The target is a Patescibacteria protein containing an ATP synthase F1 delta/epsilon subunit N-terminal domain.

Target sequence: MCKSIEDYFSFDMSDVKKQNIMLVIRKREKVLFDGEVKSFTSSNARGTFDVLYEHANFISIINKNCVIRKLDGGVSEIKIEEGIVRVHENKVTVYLGIMG

Starting nanobody sequence: QVQLQESGGGLVQAGGSLRLSCAASGNTSRILVMGWYRQAPGKERELVASISSDGSTNYADSVKGRFTISRDNAKNTVYLQMNSLKPEDTAVYYCAAGPFVDYGPPNENEDLWDYWGQGTQVTVSS

In silico complex, binder last:
Amino acid sequence: MCKSIEDYFSFDMSDVKKQNIMLVIRKREKVLFDGEVKSFTSSNARGTFDVLYEHANFISIINKNCVIRKLDGGVSEIKIEEGIVRVHENKVTVYLGIMG
Amino acid sequence: QVQLQESGGGLVQAGGSLRLSCAASGNTSRILVMGWYRQAPGKERELVASISSDGSTNYADSVKGRFTISRDNAKNTVYLQMNSLKPEDTAVYYCAAGPFVDYGPPNENEDLWDYWGQGTQVTVSS
Repeated sequence: MCKSIEDYFSFDMSDVKKQNIMLVIRKREKVLFDGEVKSFTSSNARGTFDVLYEHANFISIINKNCVIRKLDGGVSEIKIEEGIVRVHENKVTVYLGIMG
Repeated sequence: QVQLQESGGGLVQAGGSLRLSCAASGNTSRILVMGWYRQAPGKERELVASISSDGSTNYADSVKGRFTISRDNAKNTVYLQMNSLKPEDTAVYYCAAGPFVDYGPPNENEDLWDYWGQGTQVTVSS
């Protein structure tokens, strides 16, 4: 349903649902990262993969690194040996140090 | 495993200079950042300076313009040149290294730093 032209232009862009994911990275009981991000990248046995908004749900063992593209345009990289990622409805939870 | 060995600490008069060194040995392939923390008696440990594998540096406000961090990749060694020292700079200085790098605002979360040296004492007398 279309709103009128005036309603459309008065729309506050801050109310538009952002196309972001929620990322939490844990190492044992410690939280290494917790926040909204644009994307999360890591690798598994099949290769490198990216998680963006509306990515399908899955769980995987991950390796090599985690690359985080933040909302402010910044990028963080963490080298890892092995971890577990769970992707569920735009929430990404990463567990590091479980195997080590 | 990575071992970090600090050197260069000591006693200096206010206004003087010291150069700290931190040599990394072992499997350094996982190190993307090295840096220096310090802890004064009765205070919490604070990040002083860091240098990432791409050469990007970060400094605490209290040391900007006085301290310079640098790296010799061939020796896997980082240095902290400390000039215009003040009694407030008196602390144990710890070298630290981690498997992370930030392109943009730094992350000061100590839990990201996997490796720590044993510390070197810097004492600045008035």

Residues are numbered sequentially along each chain, not by an antibody scheme. All structures and outcomes here are computed predictions, and none has been measured.

The site lies mostly on strands, taking in target K27, K30–F33, I68, K70 and V75–I80, plus E81 in a loop. The binder's CDR3 runs alongside one strand, with P99, V101 and Y103 pairing backbone to backbone with target K79, E77 and V75. Further along CDR3, D111 and D114 form salt bridges with target K30 and K27, while CDR1 rests against target E77, K79 and E81. Mutations always refer to the binder, and the starting design is the first lead.

## Trial 1: CDR1 and CDR3 together

L32M + P99Y + L112M + D114S is predicted to weaken binding greatly. The variant has no reliable pose, so we can only consider what it disturbs. Binder L32 and P99 both lie against target K79, L112 covers target L32, and serine cannot preserve D114's salt bridge. Any of these changes could be responsible.

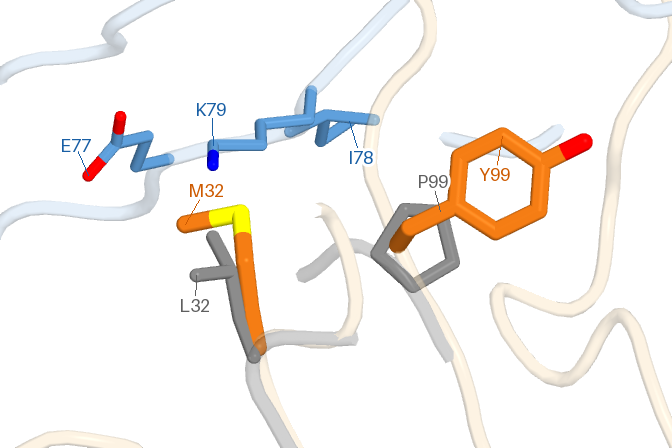
L32M + P99Y overlaid on the earlier pose near target E77, I78 and K79, with old side chains gray, new ones orange and target residues blue. Throughout, dashed lines are the polar contacts of just the one model drawn; the text counts only contacts that most of the models share.

## Trial 2: position 100

F100→W gives a large predicted gain. In this CDR3 position, phenylalanine packs only against target I78, whereas tryptophan also reaches I25, F33, I68 and S76. The broader ring probably buries more of this largely hydrophobic patch. Binder R30 also picks up contact with target I80, and the variant becomes the current lead.

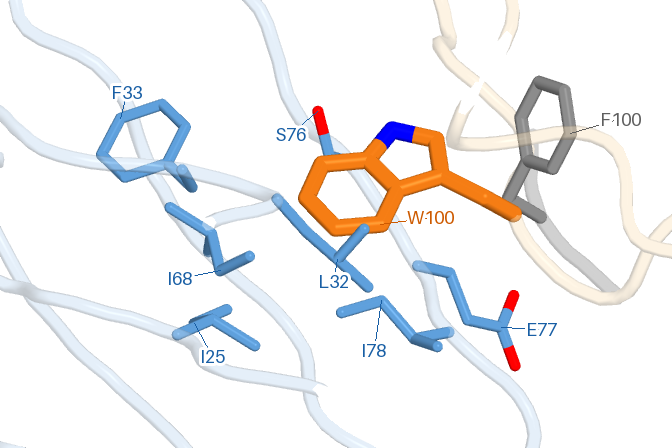
F100→W among target I25, F33, I68, S76 and I78.

## Trial 3: positions 103 and 114

With Y103V + D114F, the modelled interface deteriorates sharply, and no dependable pose emerges. In the current lead, Y103 packs on target V75 and hydrogen-bonds to E77, while D114 pairs with target K27. Both replacements are nonpolar, so the loss of either polar interaction could matter.

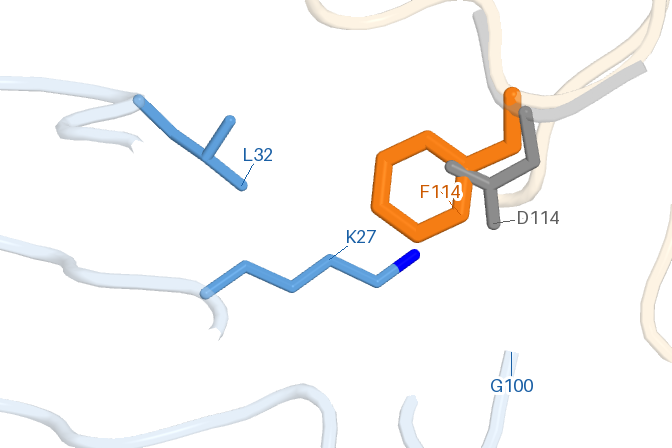
D114→F overlaid on the earlier pose near target K27 and L32.

## Trial 4: positions 103 and 112

Y103L + L112F is predicted to bind much worse. Leucine lacks a hydroxyl to offer target E77, and phenylalanine adds bulk where binder L112 meets target L32. Without a trustworthy pose, neither explanation can be checked.

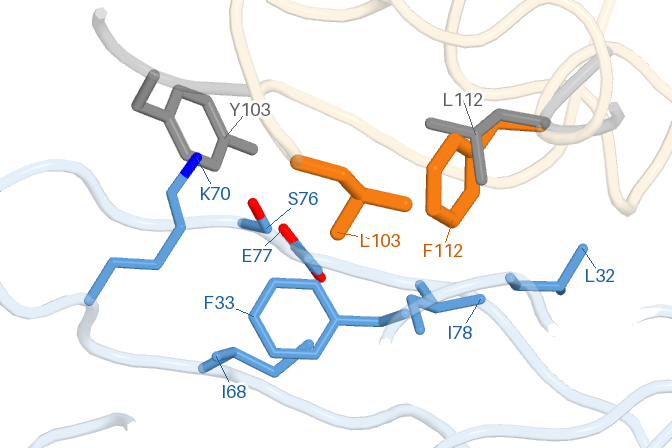
Y103L + L112F overlaid on the earlier pose near target L32, F33, S76 and E77.

## Trial 5: positions 103 and 114 again

Y103L + D114Y is expected to reduce affinity severely. The placement is again uncertain. Tyrosine at 114 is polar but has no charge to match target K27, and the ring at 103 is gone too, so the cost cannot be assigned to either.

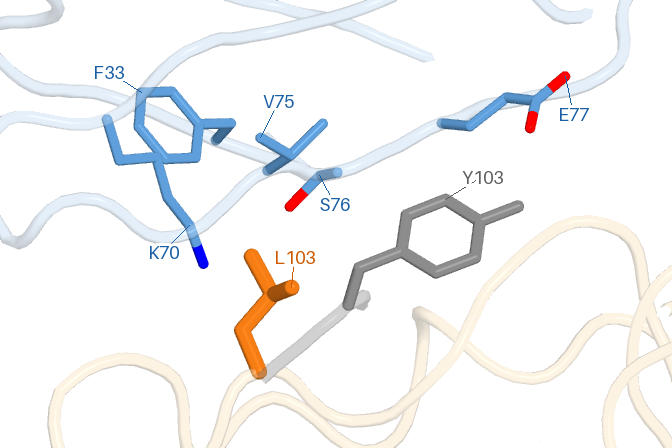
Y103→L overlaid on the earlier pose beside target V75, S76 and E77.

## Trial 6: positions 29 and 30

S29D + R30N is predicted to strengthen binding. In CDR1, S29 only grazes target K79 in the lead, while D29 makes a backbone hydrogen bond to it. R30 lies across target K79, I80 and E81 and bonds to the I80 backbone; N30 trades all that for a hydrogen bond to E81. A more negative loop may suit the nearby lysine, though the mutations are not tested separately. Both enter the current lead.

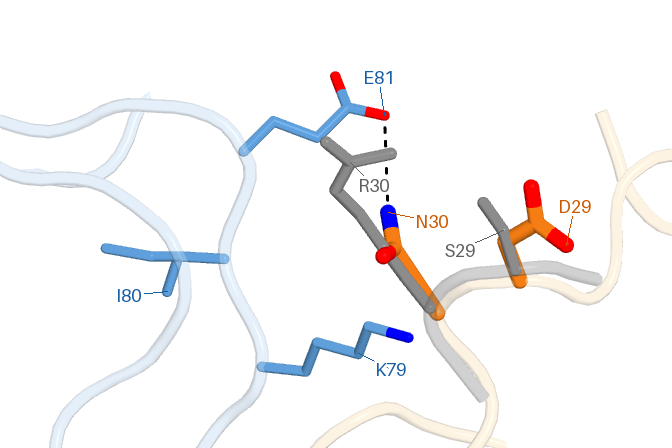
S29D + R30N beside target K79, I80 and E81.

## Trial 7: along CDR3

The modelled interface improves with P99S + W100Y + D102N + P105A. S99 keeps proline's backbone pairing with target K79 and adds a hydrogen bond to that residue's backbone, though it no longer packs on I78. Y100 retains target S76 and I78 and reaches L32, giving up I25, F33 and I68. N102 still bonds to target S76 but replaces the K70 salt bridge with a hydrogen bond, and A105 makes no lasting contact where proline had little.

Nearby, binder Y103 gains packing on target E77, and N30 moves from target E81 to K79. Better hydrogen bonding along the strand may offset the smaller ring, but no single mutation can take the credit. All four pass into the current lead.

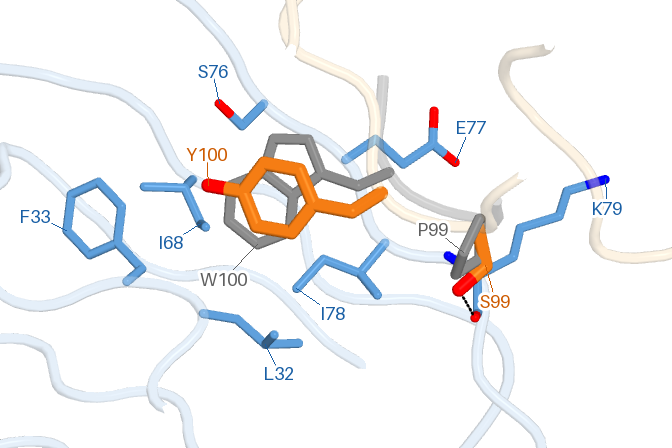
W100Y + P99S beside target L32, S76, I78 and K79.

## Trial 8: position 114

D114→L brings a large predicted loss. The salt bridge to target K27 disappears, with leucine scarcely reaching the lysine, and binder Y100 loses its packing on target L32. This single mutation suggests that the charge pair helps seat CDR3, consistent with the earlier variants carrying serine, phenylalanine or tyrosine here.

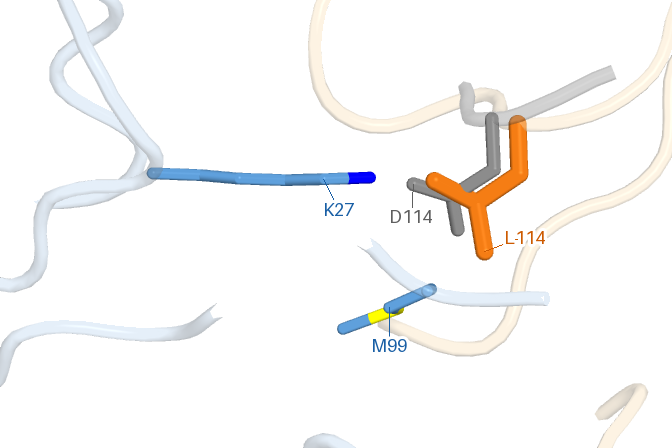
D114→L near target K27 and M99.

## Trial 9: positions 100 and 102

Y100F + N102L is predicted to weaken binding substantially, and its pose is unresolved. Phenylalanine keeps the ring but drops the hydroxyl, while a leucine side chain cannot reproduce N102's hydrogen bonds to target K70 and S76. Losing those bonds is a plausible cause, though the effects are entangled.

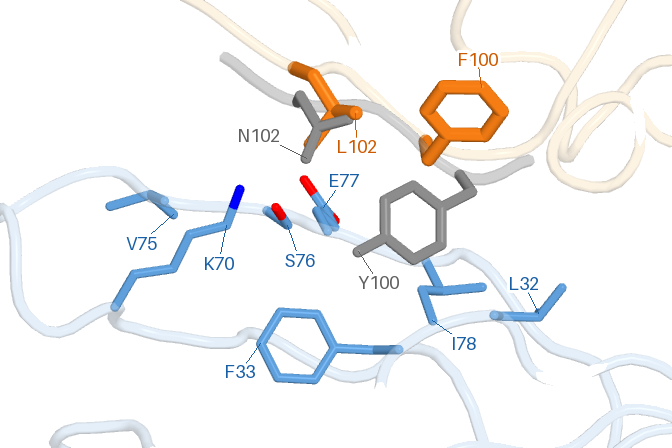
Y100F + N102L overlaid on the earlier pose near target L32, K70, S76 and I78.

## Trial 10: positions 29, 99, 100 and 109

For D29S + S99R + Y100T + N109F, the predicted loss is large. No convincing pose is found. Binder D29 and N109 make only marginal contact in the current lead, which points suspicion at the other two changes: arginine brings positive charge beside target K79, and threonine removes the ring from target L32 and I78.

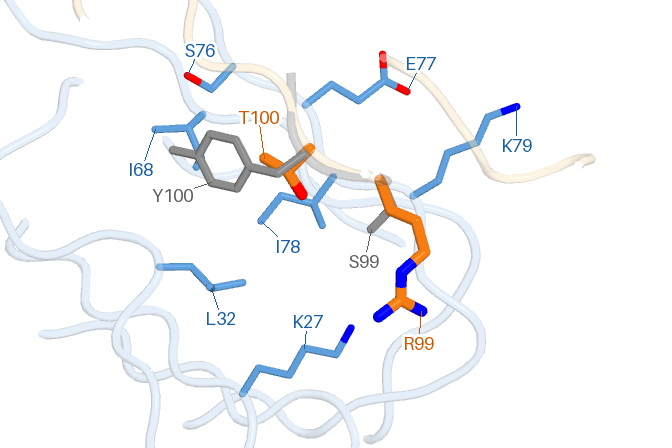
Y100T + S99R overlaid on the earlier pose near target L32, I78 and K79.

## Trial 11: positions 102 and 103

N102D + Y103V is expected to reduce affinity considerably. D102 restores the salt bridge with target K70, and binder Y100 gains a hydrogen bond to S76. V103 keeps the backbone pairing and packing with target V75 but loses both packing and hydrogen bonding to E77. Binder V101 and D111 also stop packing on target E77 and K30, respectively. Since earlier leads carried D102, losing the tyrosine is the likelier cause.

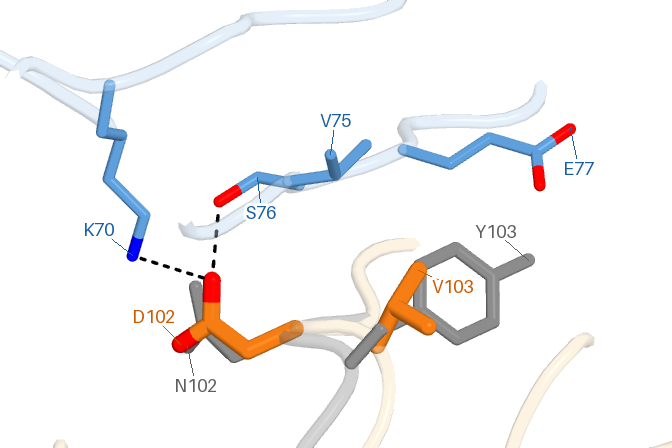
N102D + Y103V along target K70, V75, S76 and E77.

## Trial 12: position 30

N30→Y leaves predicted binding essentially unchanged. Asparagine packs on target K79 alone, and tyrosine extends across I80 and E81 as well. The extra contact brings no evident benefit, perhaps because it lies at the rim of the site. The current lead keeps N30.

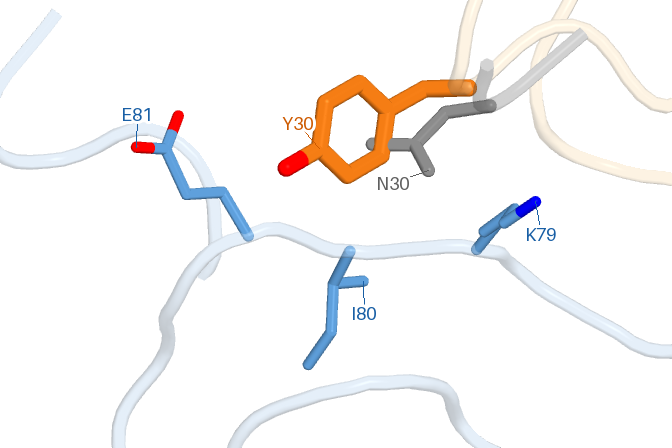
N30→Y beside target K79, I80 and E81.

## Trial 13: positions 30, 32, 99 and 100

The modelled interface deteriorates badly with N30I + L32V + S99F + Y100I, and the binder cannot be placed with confidence. Binder positions 30, 32 and 99 all meet target K79, so its surroundings are rebuilt at once. Phenylalanine has no counterpart to serine's hydroxyl, and isoleucine removes the ring at 100. Their individual costs are unknown.

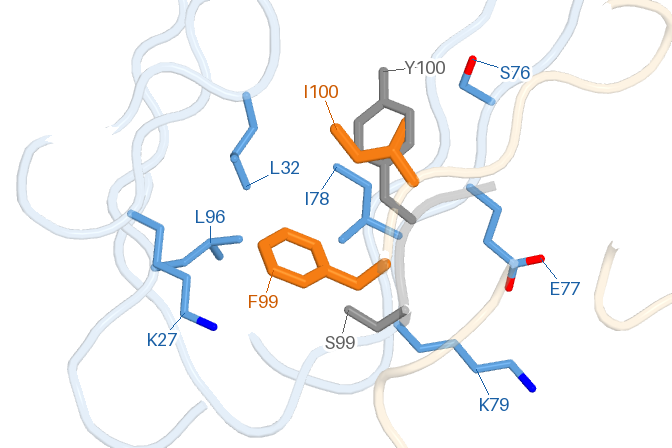
S99F + Y100I near target L32, S76, I78 and K79.

## Trial 14: position 100 again

Y100→P is predicted to bind far worse. There is no reliable pose to inspect, but proline removes the ring that covers target L32, S76 and I78. It also restricts the backbone between binder S99 and V101, which may disrupt their pairing with the target strand.

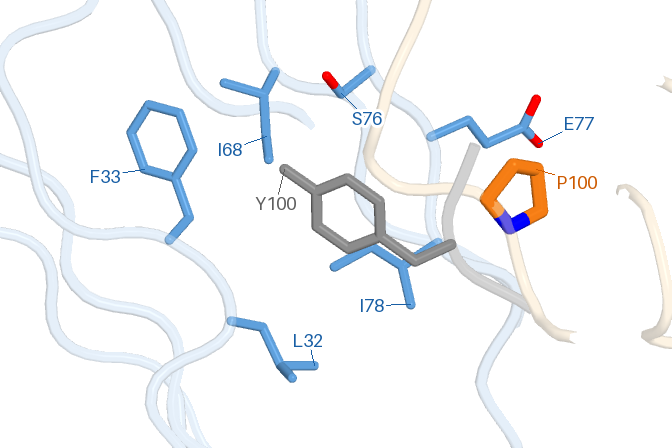
Y100→P overlaid on the earlier pose near target L32, S76 and I78.

## Trial 15: position 32

L32→Q produces a large predicted loss, with no settled pose. This CDR1 leucine packs against target E77 and K79. Although both are charged, their side chains have hydrocarbon stems, and a branched nonpolar residue probably fits against these better than glutamine does.

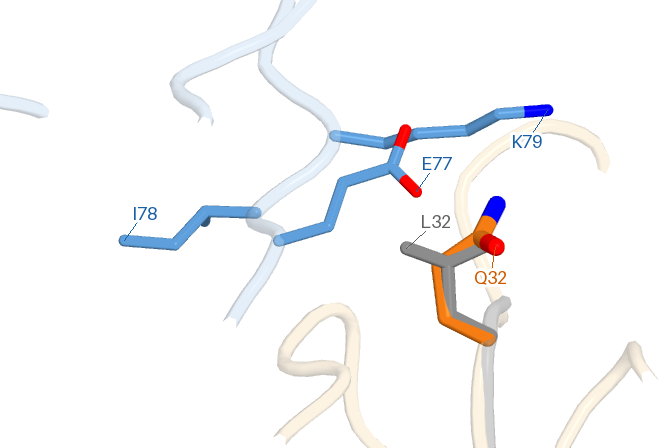
L32→Q overlaid on the earlier pose beside target E77, I78 and K79.

## Trial 16: position 32 again

L32→K is expected to reduce affinity sharply. Lysine could in principle pair with target E77, but it would also bring positive charge close to K79 and give up leucine's shape. The pose is too uncertain to distinguish repulsion from poor packing.

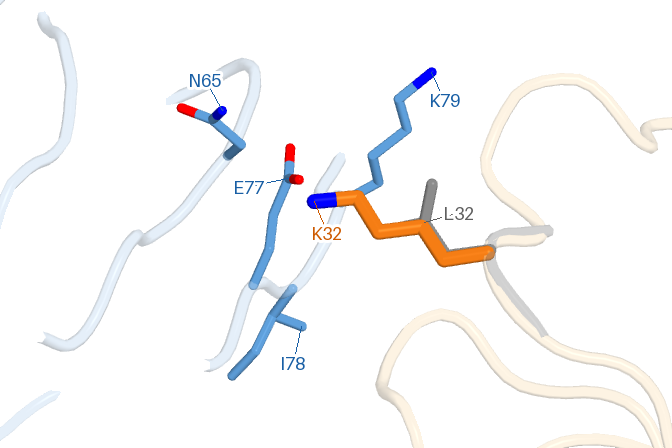
L32→K overlaid on the earlier pose near target N65, E77 and K79.

## Trial 17: positions 32 and 99

L32S + S99T is predicted to weaken binding. S32 loses the packing on target E77 and only brushes K79. T99 preserves the backbone pairing with target K79 but loses serine's additional hydrogen bond and packing. Both changes loosen the hold on the same lysine, so either may contribute, and the current lead stands.

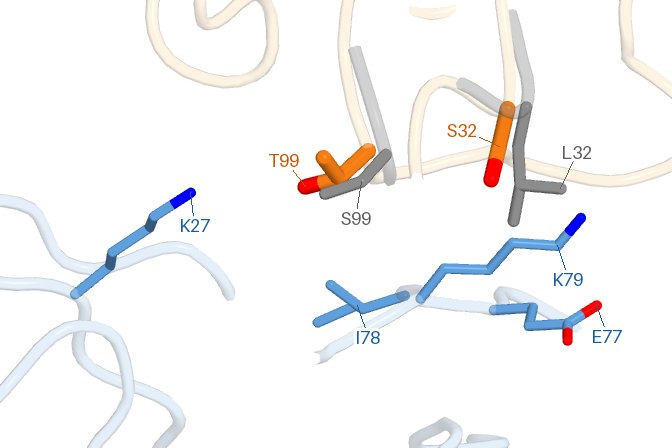
L32S + S99T near target K27, E77, I78 and K79.

## What the target favors

The best design comes from trial 7. It carries S29D + R30N + P99S + F100Y + D102N + P105A and is predicted to bind far better than the start, with a confidently modelled interface.

Final sequence: QVQLQESGGGLVQAGGSLRLSCAASGNTDNILVMGWYRQAPGKERELVASISSDGSTNYADSVKGRFTISRDNAKNTVYLQMNSLKPEDTAVYYCAAGSYVNYGAPNENEDLWDYWGQGTQVTVSS

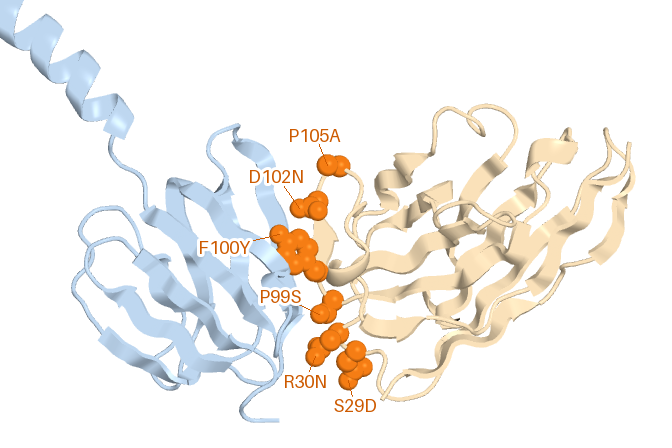
The final complex, with the target pale blue, the binder pale orange and side chains that differ from the start shown as orange spheres.

The predictions favor a CDR3 whose positions 99, 101 and 103 pair with the backbone of target K79, E77 and V75. Position 100 prefers a large aromatic over the patch around target I78: tryptophan beats phenylalanine, and tyrosine serves in the final combination. The models also favor tyrosine at 103 against target V75 and E77, aspartate at 114 opposite K27, and leucine at 32 against E77 and K79.

Support for serine at 99, a polar residue facing target K70 and S76 at 102, and leucine at 112 comes only from combined mutations. Position 30 accepts asparagine or tyrosine about equally. The changes to avoid, on these predictions, are proline at 100, polar or charged residues at 32, loss of the charge at 114 and, less certainly, aliphatic residues at 103 or bulky ones at 99.